The binder covers a mixed surface on the protein component of ribonuclease P from Candidatus Yanofskybacteria. Helices, strands and loops all contribute to it, and oily phenylalanine rings lie among many positively charged lysines and arginines. The starting design is a 70-residue minibinder that meets this surface mostly with three strands and their neighboring loops.

Target sequence: MALSKQYRLKKDREFKSVFKNGKAFEANFLFIRIKPNGLKVSRFGIAAPSKIFKKAAARNAVKRTVTEALMADMDRIMPGYDVVVGFRKPPVEGSLIKNELLGILKKTKLI

Starting binder: ENFTKKQEKKAEKKVKKFEKKLEKKGIKVDISYDLIYSEDSKDPNSVSVFAIYKDKNGIPTAGFFNIPKD

The two are predicted to dock like this:
Amino acid sequence: MALSKQYRLKKDREFKSVFKNGKAFEANFLFIRIKPNGLKVSRFGIAAPSKIFKKAAARNAVKRTVTEALMADMDRIMPGYDVVVGFRKPPVEGSLIKNELLGILKKTKLI
Amino acid sequence: ENFTKKQEKKAEKKVKKFEKKLEKKGIKVDISYDLIYSEDSKDPNSVSVFAIYKDKNGIPTAGFFNIPKD
Repeated sequence: MALSKQYRLKKDREFKSVFKNGKAFEANFLFIRIKPNGLKVSRFGIAAPSKIFKKAAARNAVKRTVTEALMADMDRIMPGYDVVVGFRKPPVEGSLIKNELLGILKKTKLI
Repeated sequence: ENFTKKQEKKAEKKVKKFEKKLEKKGIKVDISYDLIYSEDSKDPNSVSVFAIYKDKNGIPTAGFFNIPKD
């Protein structure tokens, strides 16, 4: 399952703006950067860095897991923010991704 | 989204080139990257490299590079 087009960061400048101007929050293996966007929806980009996930299949799998978690709760997520969800180190196992994502979303008041 | 081995190799080359430019300016970086399809490109089939690194203060930041599709 992929994020619906309206919920995706798609342009280079959008990603760059979130990293440059957004507020950073870190958890165990995830981080997020958050910037207000002035829209009626929140938009998400996912960063699965090559130094953490060396195989393309692994990068695609963790992106899919984050996407599925975001879509499952999208109606509960606060609108109006551009958000990049990223990995700062590998998770111990992929099953932990959804819980940590929900935890950081709650901590930052996005849910 | 699946990307070809050729696109991945091109991305790695661009990231290494960017890393060398920063090192010449005295900025030591450890760069990772990811690939996305980008709507900013004139070529709708082109790919953007989302290069992730930490600045001098340890703060995550990013650069983007465009790679034409084969």

At the outset, the binder's first strand hydrogen-bonds to the target loop running from Ala48 to Lys51, while its second and third strands cover target Phe15 and Phe19. Acidic binder side chains form salt bridges with target Arg13, Lys51, Arg59 and Lys63.

Nothing here was measured in a lab: the structures and the effects on binding are all computed. Each mutant is built from the best design so far, called the reference, and compared with it.

## Glutamine at 61

Note on p.Thr61Gln: predicted binding stays put. Thr61, on the binder's third strand, only grazes target Phe19. The longer glutamine reaches target Lys20 and forms a hydrogen bond, but binder Phe50 loses its packing against target Phe15, which may offset the gain. The reference is unchanged.

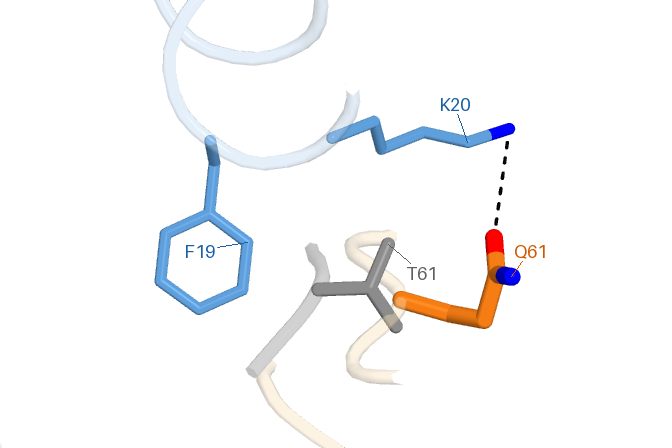
Close-up of p.Thr61Gln with target Phe19 and Lys20, showing the old side chain in gray, the new one in orange and target residues in blue. These views use one predicted model apiece and draw its polar contacts as dashes; the text counts only contacts that most of the models share.

## Isoleucine at 38

The p.Ser38Ile variant is expected to keep the affinity of the reference. In this binder loop, serine hydrogen-bonds to target Asp12. Isoleucine cannot, and instead rests against target Lys11 and Asp12, while binder Asp40 loses hydrogen bonds to the target backbone. The trade appears even, and Ser38 stays.

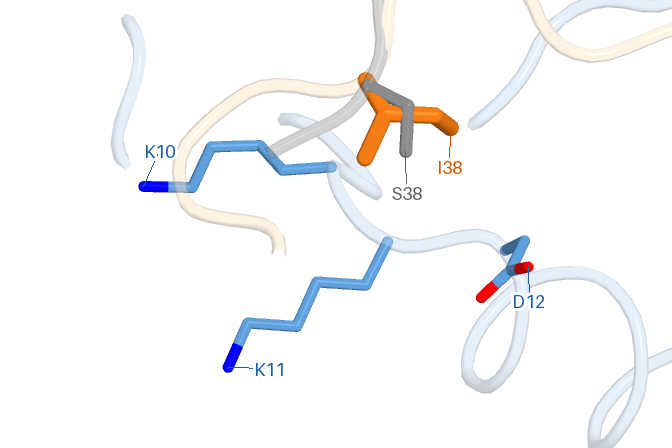
p.Ser38Ile beside target Lys10, Lys11 and Asp12.

## Positions 30, 37 and 50

Predicted binding after p.Asp30Trp/p.Tyr37Ser/p.Phe50Met is much stronger. Tryptophan at binder loop position 30 gives up a salt bridge with target Lys51 and only brushes target Arg88. Position 37, on the first strand, has little contact with target Lys10 before or after. On the second strand, Met50 covers target Phe15, Phe19 and Ala47, just as phenylalanine did.

Elsewhere, binder Ile36 and Ser48 settle against target Asp12, and binder Lys54 pairs with target Glu26. Flexible methionine may let the sheet seat better, but no single mutation can take the credit. All three enter the new reference.

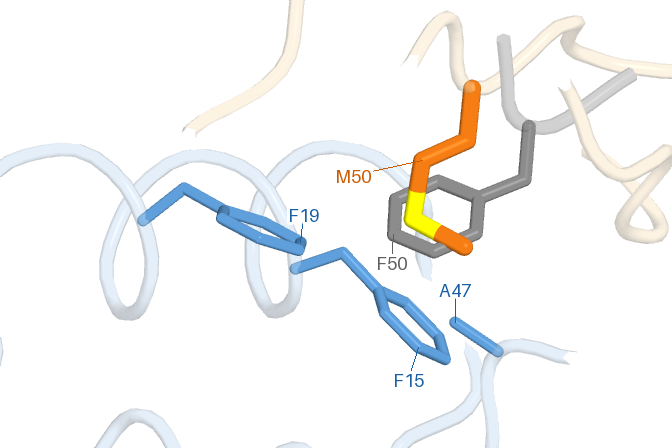
p.Phe50Met with target Phe15, Phe19 and Ala47.

## Positions 33, 40 and 64

Note on p.Tyr33Leu/p.Asp40Tyr/p.Phe64Asp: predicted binding drops sharply, and the binder no longer has a reliable placement. In the reference, first-strand Tyr33 packs against target Ser50 and bonds to it through the backbone, loop residue Asp40 sits near the like-charged target Asp12, and third-strand Phe64 covers target Phe15, Lys16 and Phe19. Putting a charge on that largely oily patch is a plausible culprit, though the mutations cannot be separated. None is kept.

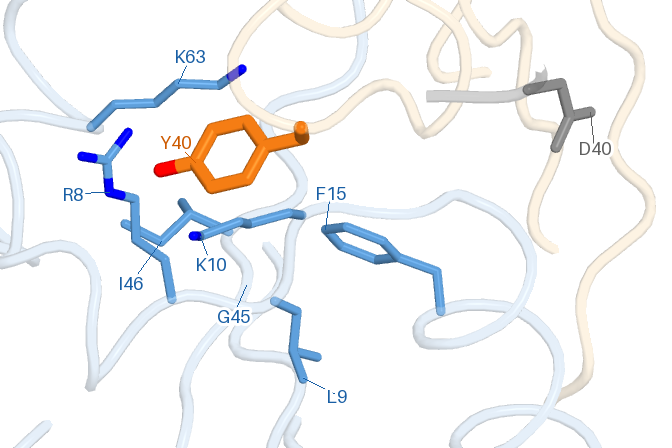
p.Asp40Tyr, with the mutant laid onto the earlier design's pose, near target residues including Arg8, Leu9, Lys10 and Phe15.

## Lysine at 39

The p.Glu39Lys variant should bind about as well as the reference, by prediction. Binder Glu39 leans on target Lys10 from a loop, whereas lysine finds no lasting partner. Since even a charge reversal makes little difference, the original contact probably contributes little. Glu39 stays.

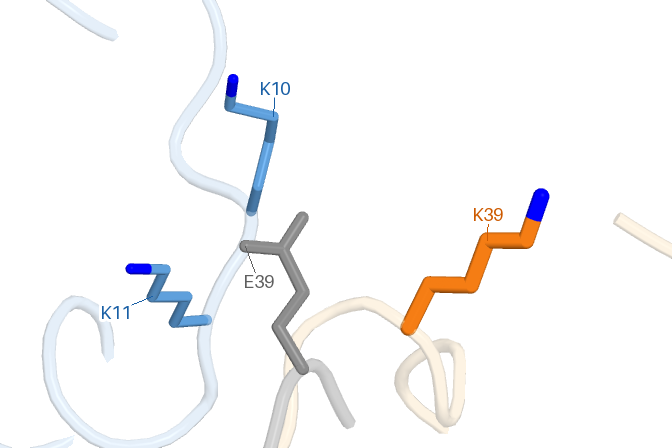
p.Glu39Lys near target Lys10 and Lys11.

## Glutamine at 54

Computed binding after p.Lys54Gln is about the same. On the binder's second strand, Lys54 forms a salt bridge with target Glu26 but also sits near the positive target Arg88. Neutral glutamine hardly reaches either, so losing an attraction and a repulsion together may cancel out. The reference keeps its lysine.

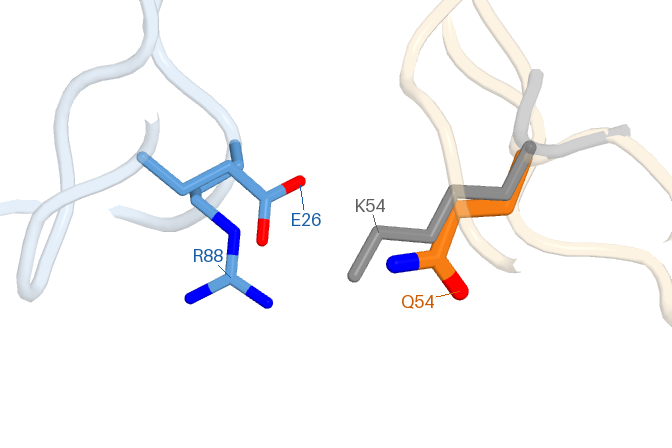
p.Lys54Gln with target Glu26 and Arg88.

## Aspartate at 39

Note on p.Glu39Asp: predicted binding holds steady. The shorter acid leaves target Lys10, packs against target Lys11 and Arg13, forms a salt bridge with that arginine and bonds through its backbone to target Asp12. Meanwhile, binder Asp34 loses its salt bridge to target Lys63. A busier loop brings no net gain, and the mutation is dropped.

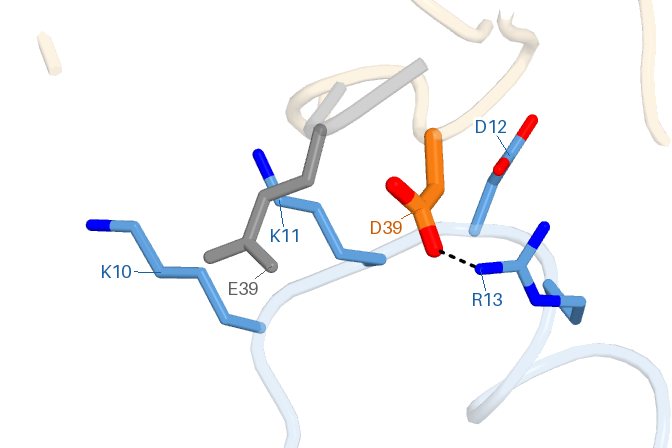
p.Glu39Asp with target Lys10, Lys11, Asp12 and Arg13.

## Glutamate at 62

The p.Ala62Glu variant is predicted to lose much of its affinity, and no trustworthy bound arrangement emerges. Ala62, on the binder's third strand, sets its methyl group against target Phe19. Glutamate is both larger and charged, and either property could spoil so close a nonpolar contact. Ala62 stays.

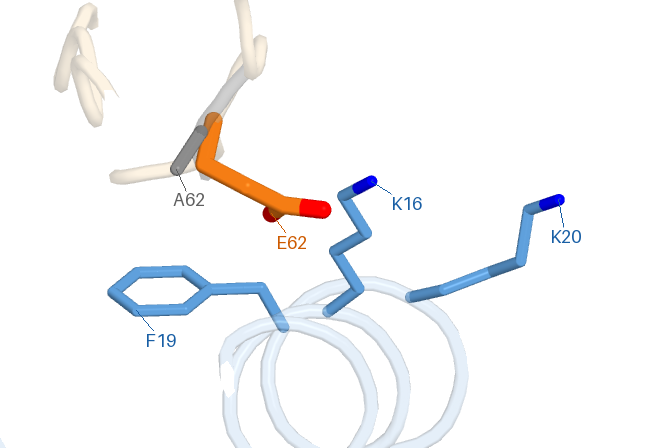
p.Ala62Glu with target Lys16, Phe19 and Lys20.

## Tyrosine at 60

Modelled binding after p.Pro60Tyr is stronger. Proline on the binder's third strand packs against target Glu26 and Phe31, with a backbone hydrogen bond to target Arg33. Tyrosine retains the Phe31 and Arg33 contacts, and both packs against and hydrogen-bonds to target Arg88.

Aromatic rings pair well with phenylalanine and with arginine's flat charged end, which may explain the gain despite the loss of binder Lys54's salt bridge. This mutant becomes the reference.

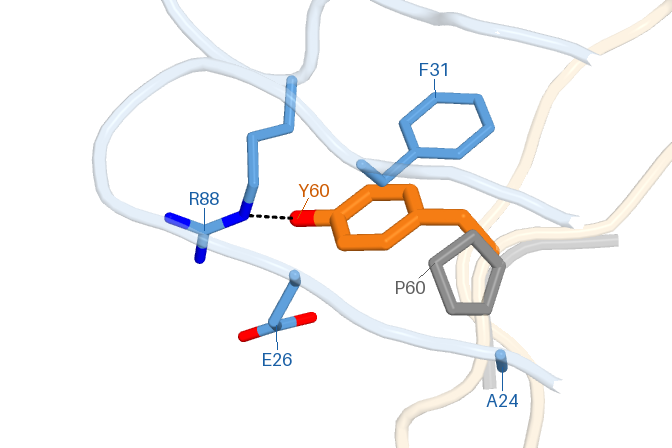
p.Pro60Tyr among target Ala24, Glu26, Phe31 and Arg88.

## Isoleucine at 62

Note on p.Ala62Ile: predicted binding falls steeply. Alanine touches target Phe19, but isoleucine holds no stable contact with the target. Binder Ile36 and Ile59 also come away from target Asp12 and Ala24, and new hydrogen bonds elsewhere do not compensate. Isoleucine is nonpolar, so size looks like the problem it shares with glutamate. It is not adopted.

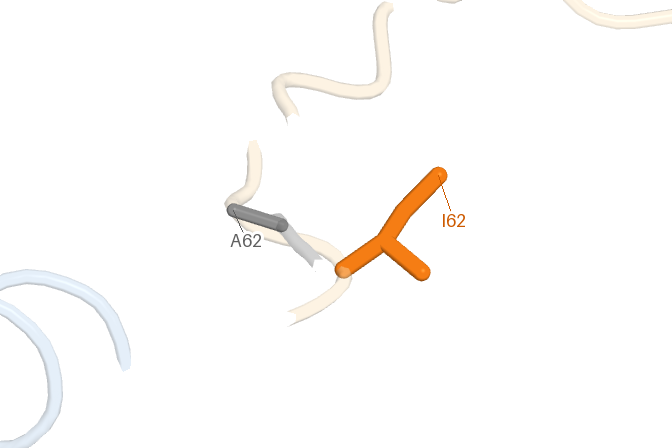
p.Ala62Ile, with the old binder laid onto the new pose and no target residue close enough to draw.

## Positions 34, 35 and 62

The p.Asp34Tyr/p.Leu35Phe/p.Ala62Leu variant is expected to bind far more weakly, with its position on the target left uncertain. On the binder's first strand, Asp34 hydrogen-bonds to the backbone of target Ala48 and pairs with target Arg59 and Lys63, while Leu35 only skims those basic residues. Tyrosine removes a well-placed charge, but leucine also enlarges position 62 beside target Phe19, which might be enough alone. The reference stands.

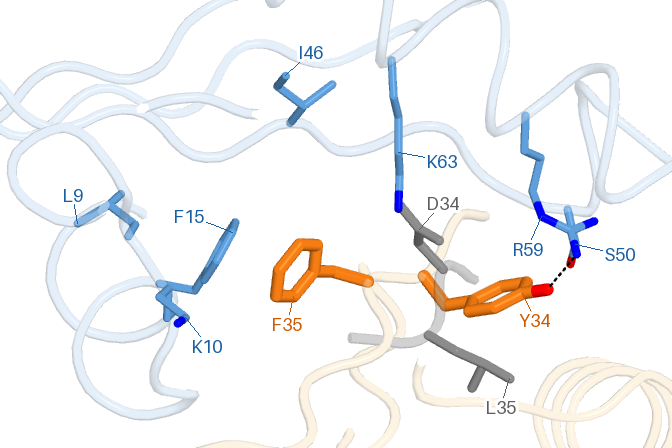
p.Asp34Tyr/p.Leu35Phe with target residues including Ile46, Ser50, Arg59 and Lys63.

## Proline at 61

Predicted binding after p.Thr61Pro is weaker. Binder Thr61 lightly touches target Phe19 and Arg33. Proline packs against Phe19, yet binder Ile36 and Ile59 lose their packing on the target. Unlike threonine and glutamine, proline has no backbone NH and restricts the chain's shape, so it may distort the strand. Thr61 stays.

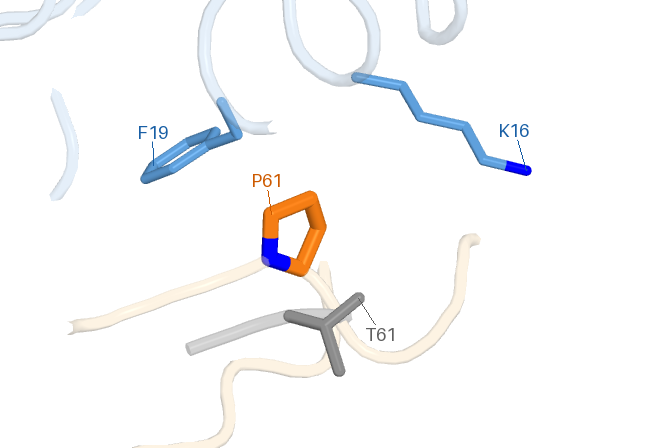
p.Thr61Pro near target Lys16 and Phe19, with the old binder laid onto the new pose.

## Phenylalanine at 60

Note on p.Tyr60Phe: computed binding hardly moves. Removing the binder's hydroxyl removes its hydrogen bond to target Arg88, but the ring still packs against target Phe31 and Arg88 and now meets Glu26 too. This suggests that the ring supplies most of the advantage over proline. The reference retains Tyr60.

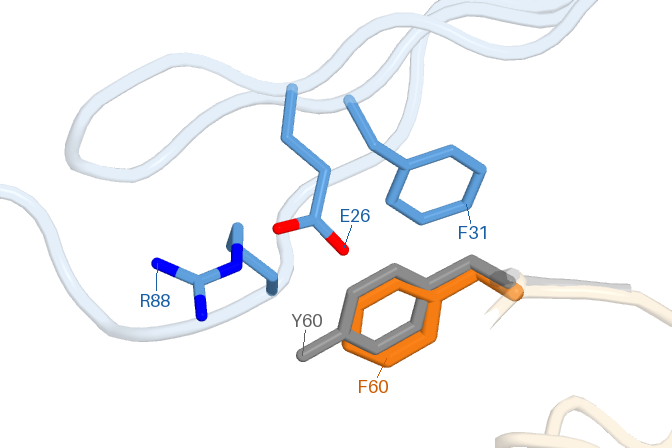
p.Tyr60Phe with target Glu26, Phe31 and Arg88.

## Methionine at 31

The p.Ile31Met variant is predicted to match the reference in affinity. This binder loop residue hydrogen-bonds to target Lys51 through its backbone, which methionine does just as isoleucine did. The side chain seems to matter little to that contact, and Ile31 stays.

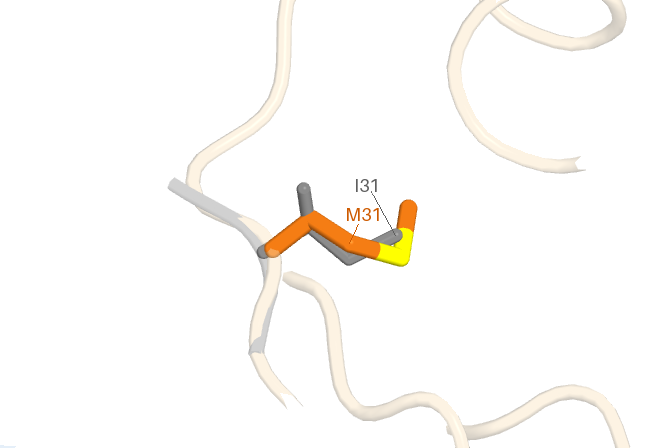
p.Ile31Met, with no target residue near enough to be drawn.

## Proline at 36

Modelled binding after p.Ile36Pro is weaker. Ile36, on the binder's first strand, packs against target Asp12 and Phe15, and proline maintains neither contact. The binder shifts, rearranging its hydrogen bonds to target Ser50 and Lys51. Lost packing and a disturbed strand could both contribute, and the mutation is left behind.

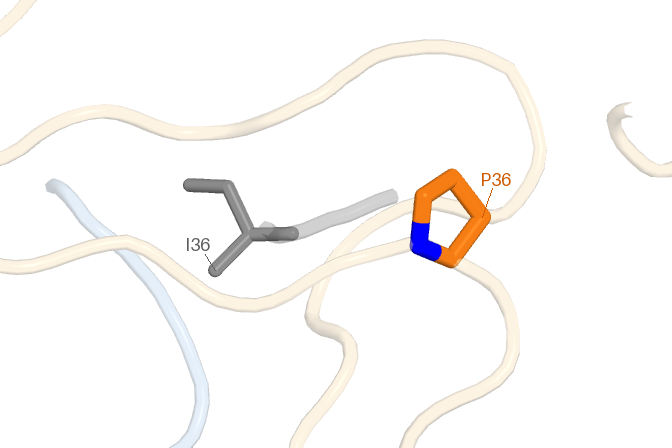
p.Ile36Pro, with the old binder laid onto the new pose and no target residue within drawing range.

## Glutamine at 62

Note on p.Ala62Gln: predicted binding goes down a long way, leaving no dependable model of the complex. Glutamine resembles glutamate without the charge, yet it is no better a substitute for the binder's alanine against target Phe19. Charged, neutral polar and nonpolar replacements have all fared badly, pointing to a lack of room. Ala62 stays.

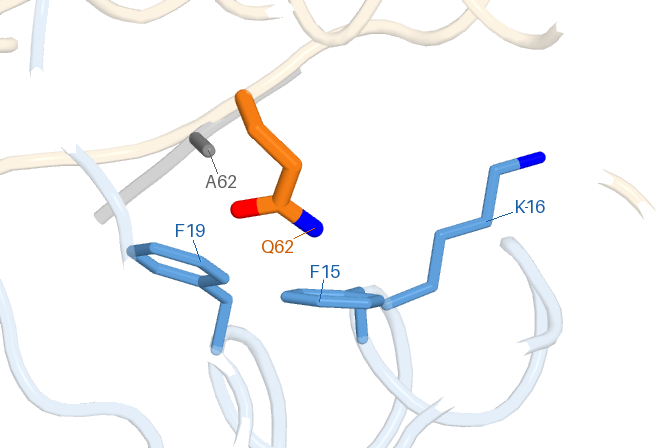
p.Ala62Gln with target Phe15, Lys16 and Phe19.

## Aspartate at 30

The p.Trp30Asp variant is expected to gain affinity. In the current reference, the binder's tryptophan packs against target Pro49 and Ile52. Restoring aspartate exchanges that packing for the original salt bridge with target Lys51, although binder Tyr60 loses its hydrogen bond to target Arg88.

An exposed loop beside a lysine seems better served by an acid than by a large ring. That also hints that the earlier triple mutant owed its gain to position 37 or 50. This mutant becomes the reference.

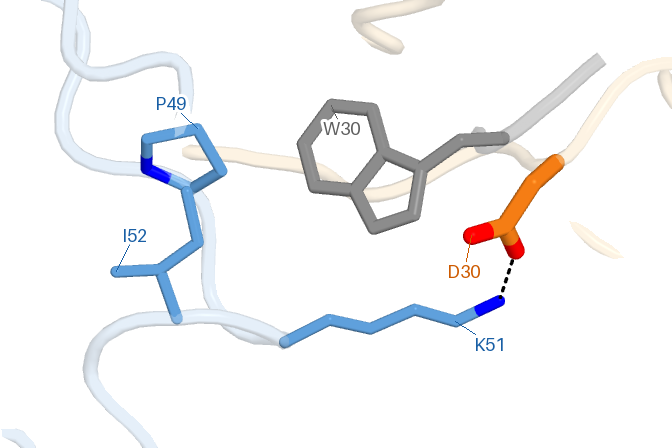
p.Trp30Asp with target Pro49, Lys51 and Ile52.

## Positions 1, 37 and 61

Predicted binding after p.Glu1Gln/p.Ser37Tyr/p.Thr61Gln is essentially the same. The binder's first residue loses a backbone hydrogen bond to target Asn60. Position 37 still only grazes target Lys10, and position 61 remains at the fringe of target Phe19 and Arg33. None is kept. That tyrosine can return without evident cost makes Met50 the likelier source of the earlier gain, though it was never tested alone.

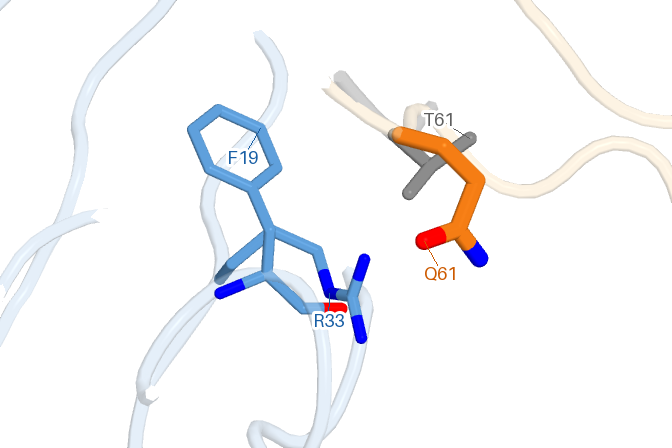
p.Thr61Gln with target Phe19 and Arg33.

## What the target wants

The best design overall carries p.Tyr37Ser/p.Phe50Met/p.Pro60Tyr relative to the start. It is predicted to bind far more strongly, with a confidently modelled interface.

Final binder: ENFTKKQEKKAEKKVKKFEKKLEKKGIKVDISYDLISSEDSKDPNSVSVMAIYKDKNGIYTAGFFNIPKD

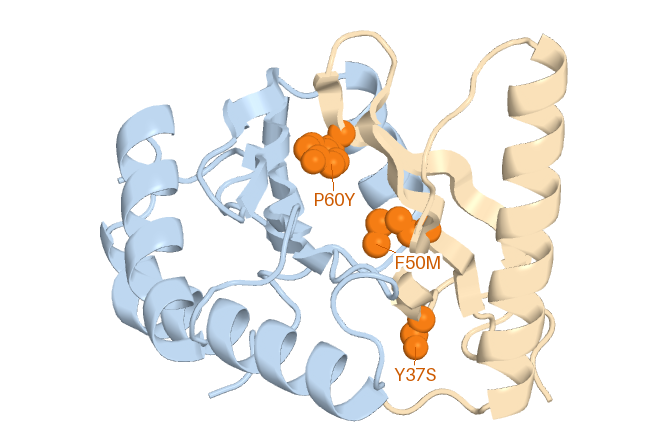
The whole final complex, with the target in pale blue, the binder in pale orange and side chains that differ from the start as orange spheres.

The predictions favor a close-fitting nonpolar face over target Phe15 and Phe19, made from binder Ile36, Met50 and Phe64, with a small alanine at 62. Beside it, they favor an aromatic ring at binder position 60, either tyrosine or phenylalanine, against target Phe31 and Arg88.

Along the target's Ala48 to Lys51 loop, the favored design makes hydrogen bonds from binder residues 31 to 34 and pairs binder Asp30 with target Lys51. Binder Asp34 and Glu8 also meet target Lys63 and Arg59, though neither acid was tested alone. Binder positions 31, 38, 39 and 54 tolerate the substitutions tried, and extra contacts from 38 or 39 bring no predicted gain.

The predictions argue against larger side chains at binder position 62, proline at strand positions 36 and 61, and tryptophan in place of the acid at 30. More tentatively, they discourage putting a charge at 64 or removing the one at 34.